Client: The target is a bacterial PIN-like domain-containing protein.

Target sequence: MKWAFIDYENIGSLGKVNLSEYERVIVFLGAKQPKLDFTETKYDKPINMMVVQLKASQANNLDFHLAYYLGKYDGHAERSVAFDVISNDTGFSPLIAHIKASGRACKQVKVAGATGDTEKLIKNLSAKPREKRPQKVTALRNHIASHLSIQGNEMAIQKAVNQLVQEKFLKVSDTGVEYLA

Starting minibinder: MKVIVGLYSHSTIKTEEDVKKFFKDIFGLDVKILKREDNKFEVEFDKEFYLNITFYDEDGEPFLQIEPLN

Consultant: Every structure and effect here comes from comparing computed models, not from measurement.

Client: Assume we change binder tyrosine 56 to phenylalanine. Is binding predicted to drop?

Consultant: No, it's predicted to stay level, so we keep tyrosine. Either residue rests against target Met50 and forms backbone hydrogen bonds with Val51 and Gln53. The hydroxyl appears dispensable at this strand position.

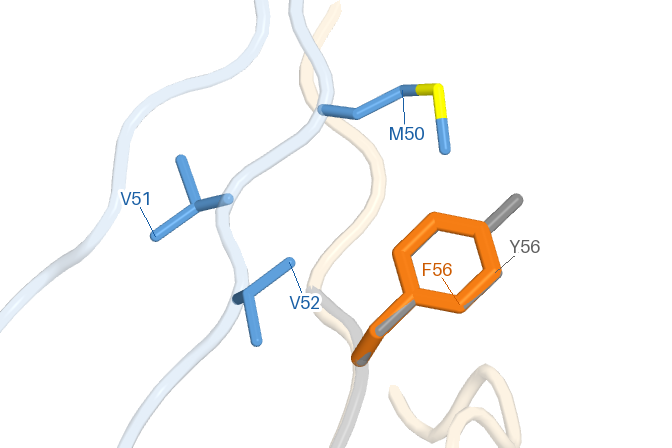
Tyrosine 56 to phenylalanine near target Met50, Val51 and Val52, with the old side chain gray, the new one orange and target residues blue. Throughout, dashed lines are the polar contacts of just the one model drawn; a bond that most other predictions lack is treated as absent in the text.

Client: Would glutamate 58 to leucine tighten or loosen the grip?

Consultant: Likely neither, by the prediction, so glutamate stays. In its loop, binder Glu58 touches target Leu54 and Lys55 and hydrogen-bonds to the backbone of Lys55 and Ala56. Leucine's side chain cannot make those bonds. The binder shifts, and Leu58 meets target Tyr69 and forms a backbone hydrogen bond to Tyr73, which may compensate.

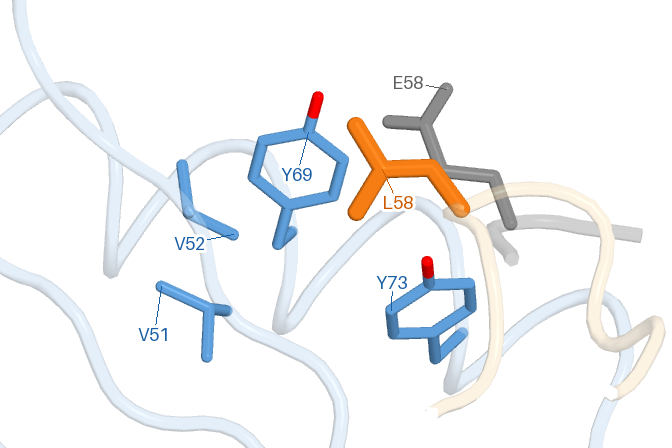
Glutamate 58 to leucine, with target Tyr69 and Tyr73 and the old binder overlaid on the new pose.

Client: Compare isoleucine 53 to tyrosine plus phenylalanine 55 to valine with the best design so far. Which binds more tightly?

Consultant: The starting design, by a wide predicted margin. Binder Tyr53 keeps isoleucine's contacts with target Met49 and Val51 and adds Leu36, but Val55 hardly reaches target Val51, where phenylalanine sits snugly. A polar hydroxyl in this greasy patch, the lost bulk, or both could be responsible.

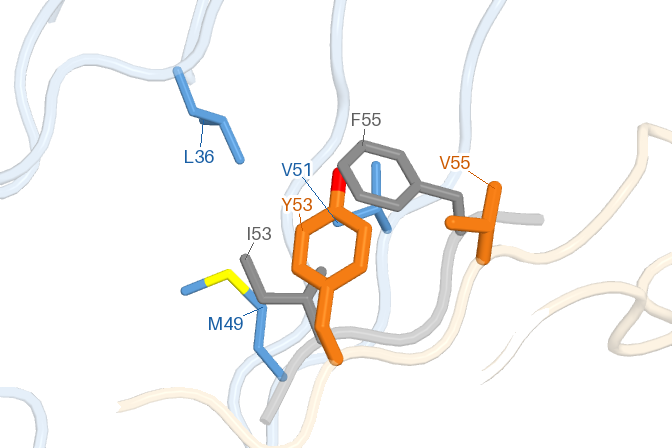
Isoleucine 53 to tyrosine and phenylalanine 55 to valine, with target Leu36, Met49 and Val51.

Client: I only have budget for improvements. Does phenylalanine 27 to methionine with tyrosine 50 to glutamate qualify?

Consultant: It doesn't; predicted binding goes down. In the binder's first helix, Met27 keeps the contact with target Phe38 but loses Leu36. In the loop, Glu50 forms a salt bridge with target Lys42 but gives up tyrosine's contacts with Glu40 and Thr41. The charge pair seemingly fails to repay the lost packing.

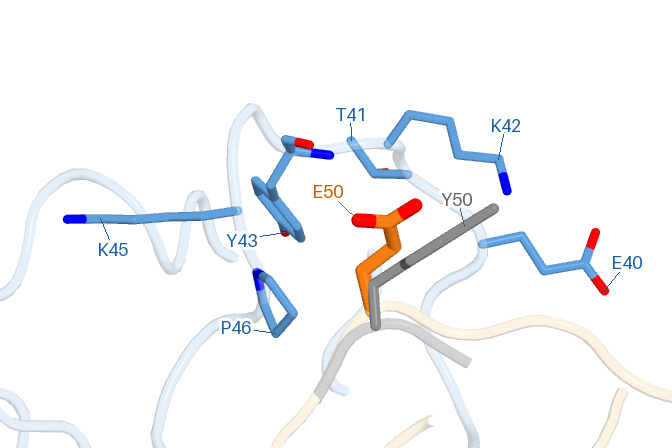
Tyrosine 50 to glutamate, with target Glu40, Thr41 and Lys42.

Client: Is complex formation favored or disfavored by glutamate 48 to tyrosine plus tyrosine 50 to glutamine?

Consultant: Favored in the model, and this becomes the best design so far. Binder Tyr48 lies against target Lys42, whereas glutamate contacts target Glu40. Gln50 sheds tyrosine's packing but retains the backbone bond to target Ile47. Removing a negative charge beside Glu40 may help, as may laying a ring along lysine's chain, but neither substitution is tested alone.

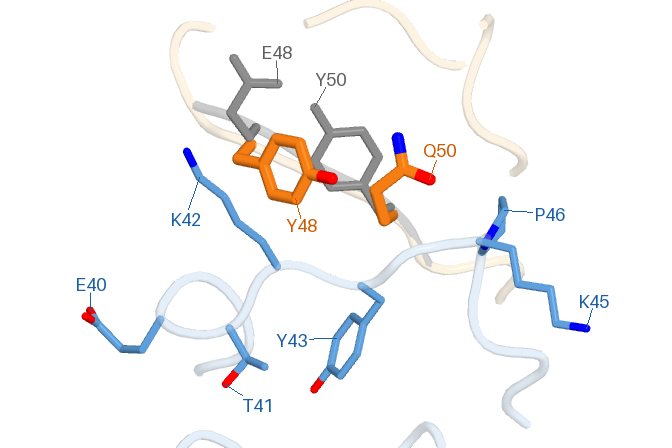
Glutamate 48 to tyrosine and tyrosine 50 to glutamine, with target Glu40, Lys42 and Tyr43.

Client: Building on that, assume we change lysine 47 to glutamate and glutamine 50 to serine. Is binding predicted to drop?

Consultant: Yes, sharply. Neither residue at binder position 47 holds a stable contact here. Ser50 only grazes target Tyr43, and the backbone bond to target Ile47 disappears. That loss could matter, as could placing another acid near target Glu40.

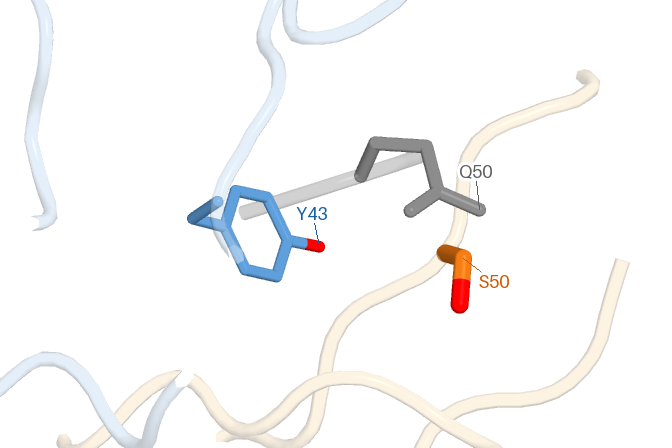
Glutamine 50 to serine, with target Tyr43 and the old binder overlaid on the new pose.

Client: Would glutamine 50 to asparagine tighten or loosen the grip?

Consultant: Neither is expected, so glutamine stays. Binder Asn50 preserves the backbone bond to target Ile47, touches Pro46 and hydrogen-bonds to the backbone of Tyr43. The shorter amide seems to fit, but its extra contacts bring no clear benefit.

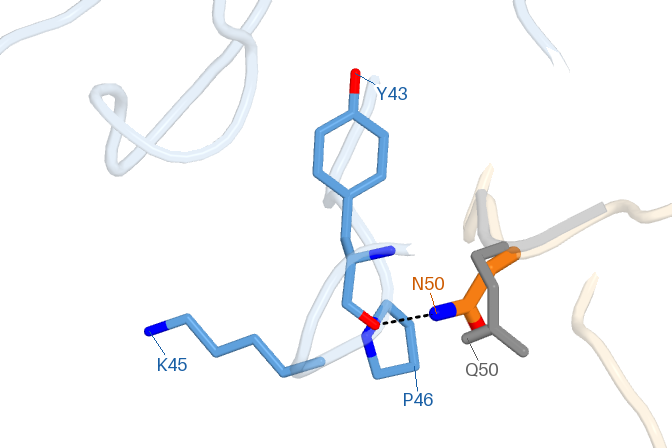
Glutamine 50 to asparagine, with target Tyr43, Lys45 and Pro46.

Client: Which binds more tightly, the best design so far or a variant changing aspartate 25 to methionine and glutamate 58 to leucine?

Consultant: The best design so far is predicted to bind much more tightly. Its helix residue Asp25 merely brushes target Pro34, while Glu58 holds the target loop at Lys55 and Ala56. The variant cannot be placed reliably, so its contacts offer no explanation. Leucine is tolerated in the second step, but in a different background and without Met25.

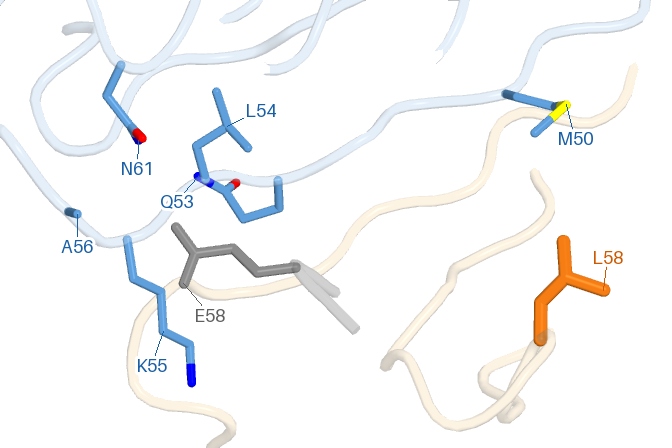
Glutamate 58 to leucine, with target Leu54, Lys55 and Ala56 and the variant overlaid on the earlier design's pose.

Client: Does phenylalanine 49 to leucine with glutamine 50 to leucine earn a place in my budget?

Consultant: It doesn't; expected binding falls steeply. Binder Leu49 still touches target Phe38, and Leu50 keeps the backbone bond to target Ile47 while adding Lys45 and Pro46. These contacts don't explain the fall, though leucine may be a poor replacement for an aromatic ring against Phe38.

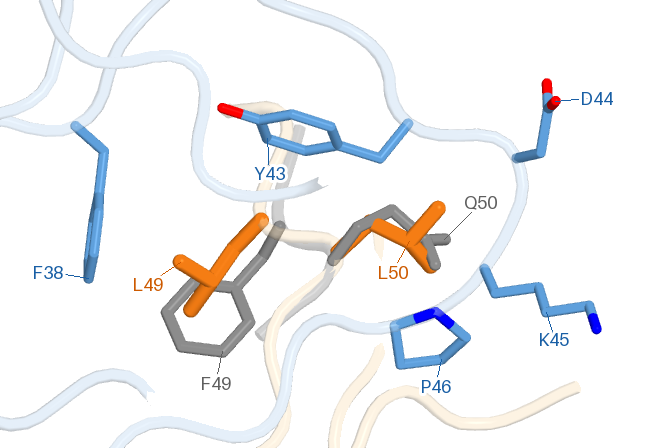
Phenylalanine 49 to leucine and glutamine 50 to leucine, with target Phe38, Lys45 and Pro46.

Client: Is the complex favored or disfavored by phenylalanine 27 to glycine plus phenylalanine 63 to methionine?

Consultant: Strongly disfavored, in the prediction. Binder Phe27 covers target Leu36 and Phe38, whereas glycine only skims Lys35 and Leu36. On the binder's fifth strand, Met63 loses the contact with target Gln53, and the binder shifts. Stripping a ring from the hydrophobic patch is a plausible cause, although this step doesn't isolate it.

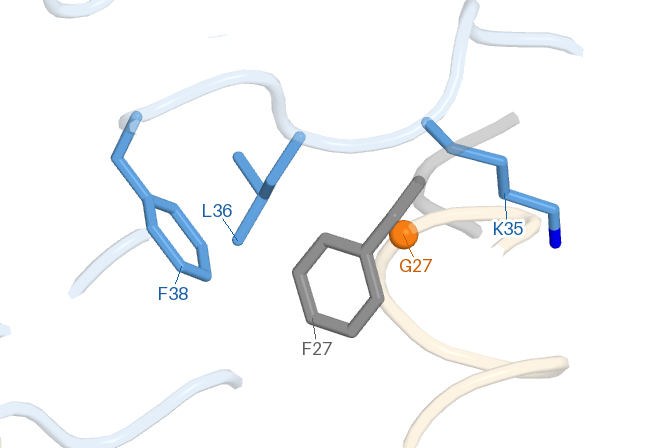
Phenylalanine 27 to glycine, with target Lys35, Leu36 and Phe38.

Client: Suppose we change phenylalanine 27 to asparagine and lysine 47 to isoleucine. Does binding drop?

Consultant: Yes, it's predicted to drop. Binder Asn27 reaches target Phe38 but not Leu36, while the new isoleucine gains a contact with Phe38 that lysine lacks here. As with methionine and glycine, the replacement at 27 fails to span both hydrophobic residues, which may be the shared weakness.

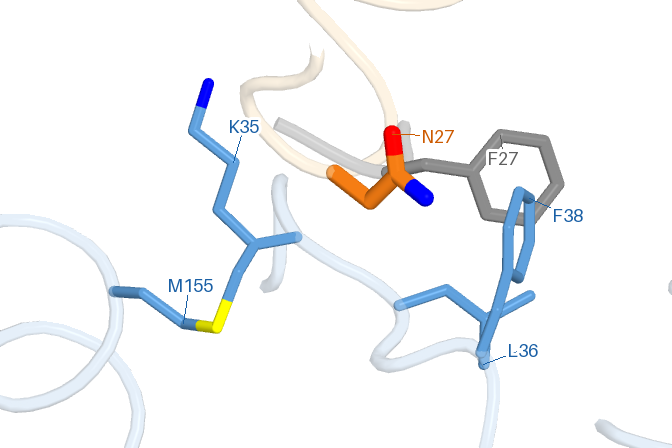
Phenylalanine 27 to asparagine, with target Lys35, Leu36 and Phe38.

Client: Would leucine 51 to phenylalanine with glutamate 58 to tyrosine tighten or loosen the grip?

Consultant: Loosen it greatly, the model suggests. The binder docks differently. Its strand residue Phe51 touches target Phe38 and Tyr43, losing leucine's contacts with Ile47 and Met49. Tyr58 leaves the target's Lys55 loop for Trp3, Arg24 and Tyr73. Losing glutamate's hydrogen bonds may release the original arrangement, but either substitution could contribute.

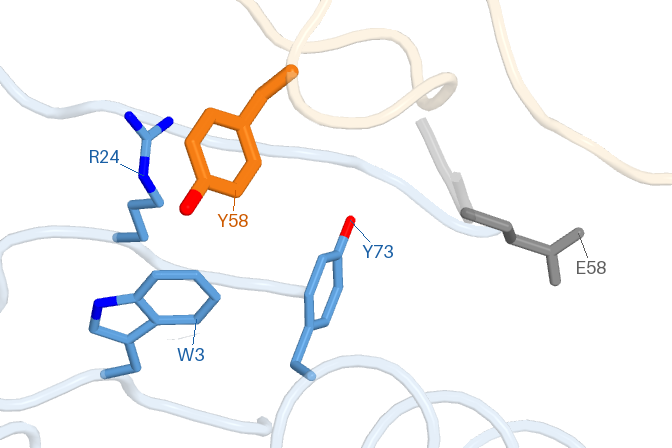
Glutamate 58 to tyrosine, with target Trp3, Arg24 and Tyr73 and the old binder overlaid on the new pose.

Client: Compare lysine 47 to arginine with the best design so far. Which binds more tightly?

Consultant: Neither; they look equivalent in the prediction, so lysine stays. Where lysine has no lasting partner, binder Arg47 leans on target Phe38 and forms a salt bridge with Glu40. Such surface charge pairs often gain little because water competes for both partners.

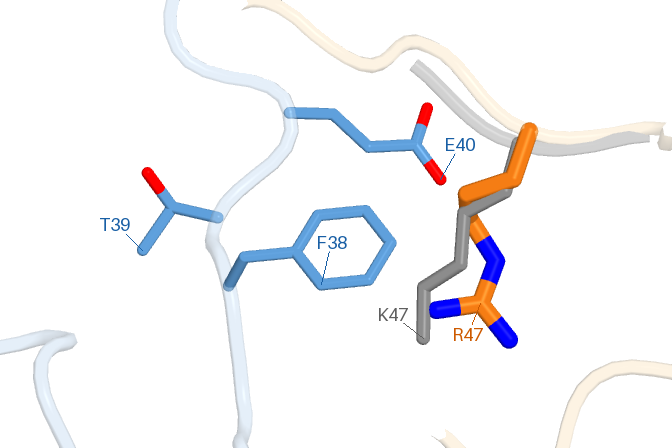
Lysine 47 to arginine, with target Phe38, Thr39 and Glu40.

Client: Does glutamate 58 to lysine qualify as an improvement worth paying for?

Consultant: It doesn't; computed binding goes far down. Binder Lys58 loses the hydrogen bonds to target Lys55 and Ala56, making only glancing contact with Gln53, Leu54, His65 and Tyr69. A carboxylate can accept bonds from backbone NH groups and lysine's amine cannot. Unlike leucine earlier, lysine apparently finds nothing to compensate.

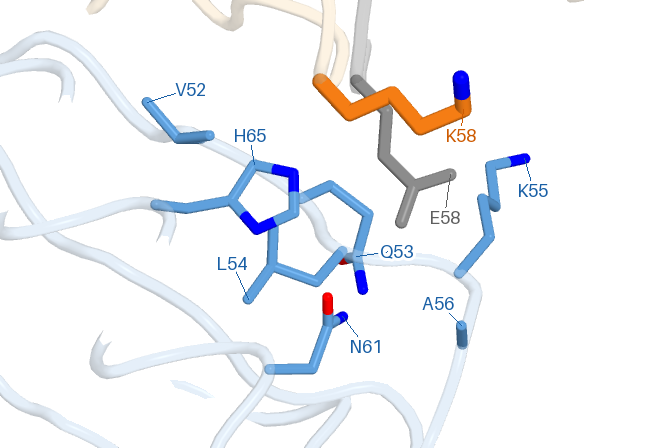
Glutamate 58 to lysine, with target Leu54, Lys55, Ala56 and His65.

Client: Is complex formation favored or disfavored by isoleucine 26 to valine plus glutamate 58 to glutamine?

Consultant: Heavily disfavored, as modelled. In the binder helix, Val26 retains the packing and backbone bond with target Leu36 and adds Val51. Gln58, however, finds no stable partner, and the binder shifts. Glutamine is close to glutamate in size, so the charge may matter, though valine could share the blame.

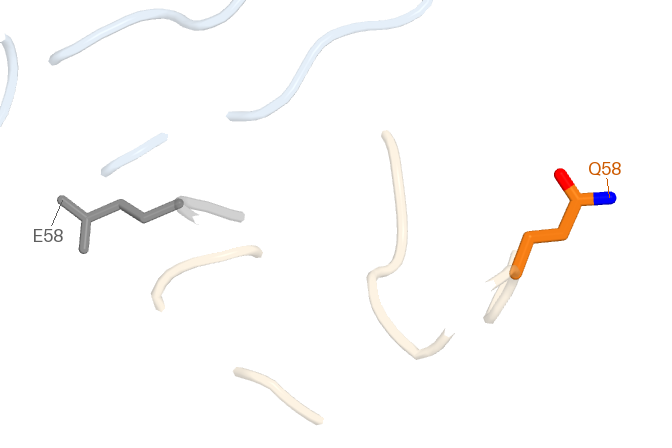
Glutamate 58 to glutamine, with the old binder overlaid on the new pose and no target residue near enough to draw.

Client: Assume we change glycine 28 to glutamate and leucine 51 to tryptophan. Is binding predicted to drop?

Consultant: No, it's predicted to hold level, and neither substitution is kept. Binder Glu28 rests on target Lys35, which glycine scarcely reaches. Trp51 retains leucine's contacts with target Phe38, Ile47 and Met49 and adds Leu14, Leu19, Leu36 and Thr39. There seems to be room for a large ring, without a net gain for this pair.

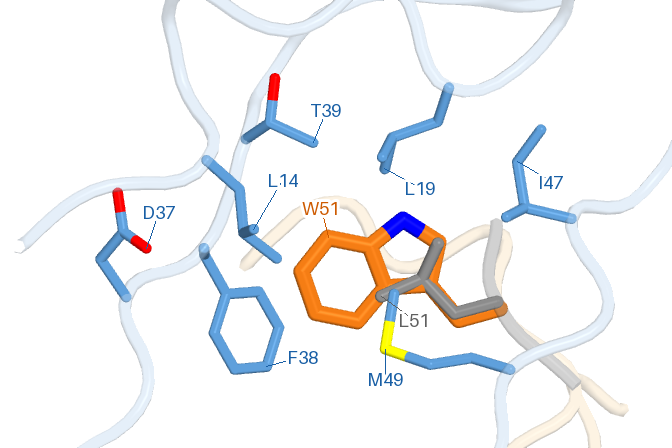
Leucine 51 to tryptophan, with target Leu14, Leu19, Phe38, Ile47 and Met49.

Client: Would isoleucine 26 to methionine tighten or loosen the grip?

Consultant: Tighten it, the prediction says, and the substitution is kept. Binder Met26 preserves the packing and backbone bond with target Leu36 and also reaches target Leu29 and Lys35. Its longer, unbranched chain probably fits nonpolar surface that isoleucine misses. Elsewhere, the binder's own Leu29 gains contact with target Phe38, while binder Phe63 lets go of target Gln53.

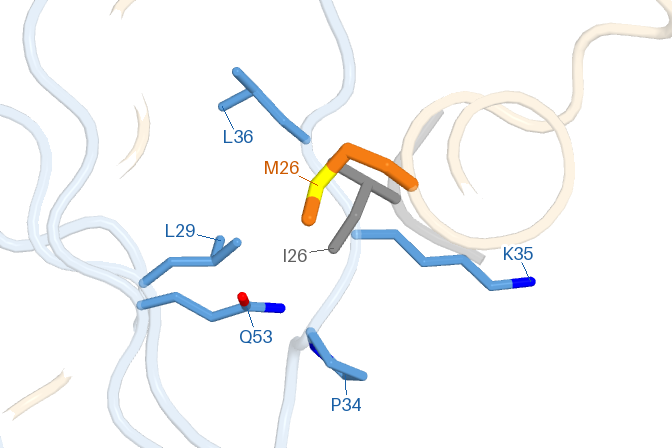
Isoleucine 26 to methionine, with target Leu29, Lys35 and Leu36.

Client: Which design comes out best overall?

Consultant: The one carrying isoleucine 26 to methionine, glutamate 48 to tyrosine and tyrosine 50 to glutamine. It is predicted to bind better than the start, with a confidently modelled interface.

Final sequence: MKVIVGLYSHSTIKTEEDVKKFFKDMFGLDVKILKREDNKFEVEFDKYFQLNITFYDEDGEPFLQIEPLN

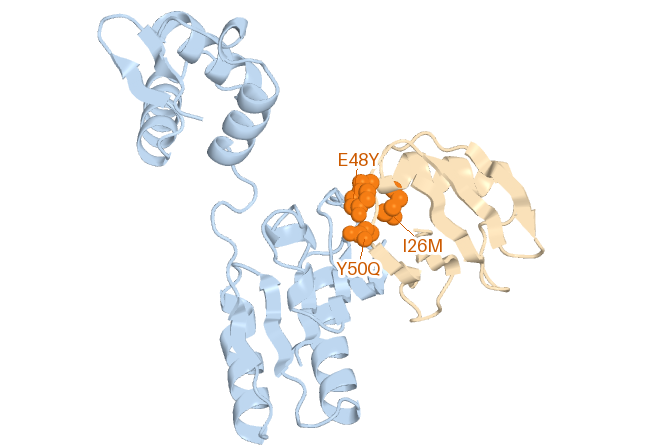
The whole final complex, with the target pale blue, the binder pale orange and side chains that differ from the start as orange spheres.

Client: What does this target want from a binder?

Consultant: The predictions favor backbone pairing between binder positions 50, 52, 54 and 56 and the target strand from Ile47 to Gln53. Alongside it, they favor hydrophobic side chains: binder Phe49, Leu51, Ile53 and Phe55 cover target Phe38, Ile47, Met49 and Val51. In the binder helix, they favor flexible methionine at 26 and phenylalanine at 27, spanning target Leu36 and Phe38.

In the binder loops, they favor tyrosine at 48 together with an amide at 50, and glutamate at 58 to hold the backbone of target Lys55 and Ala56. Every variant replacing that glutamate fares far worse, except leucine alone in the starting design.

They argue against lysine at 58 and, less certainly because those substitutions come in pairs, against giving up the rings at 27, 49 and 55 or putting serine or leucine at 50. Extra contacts alone, as with arginine at 47 or tryptophan at 51, need not improve predicted binding.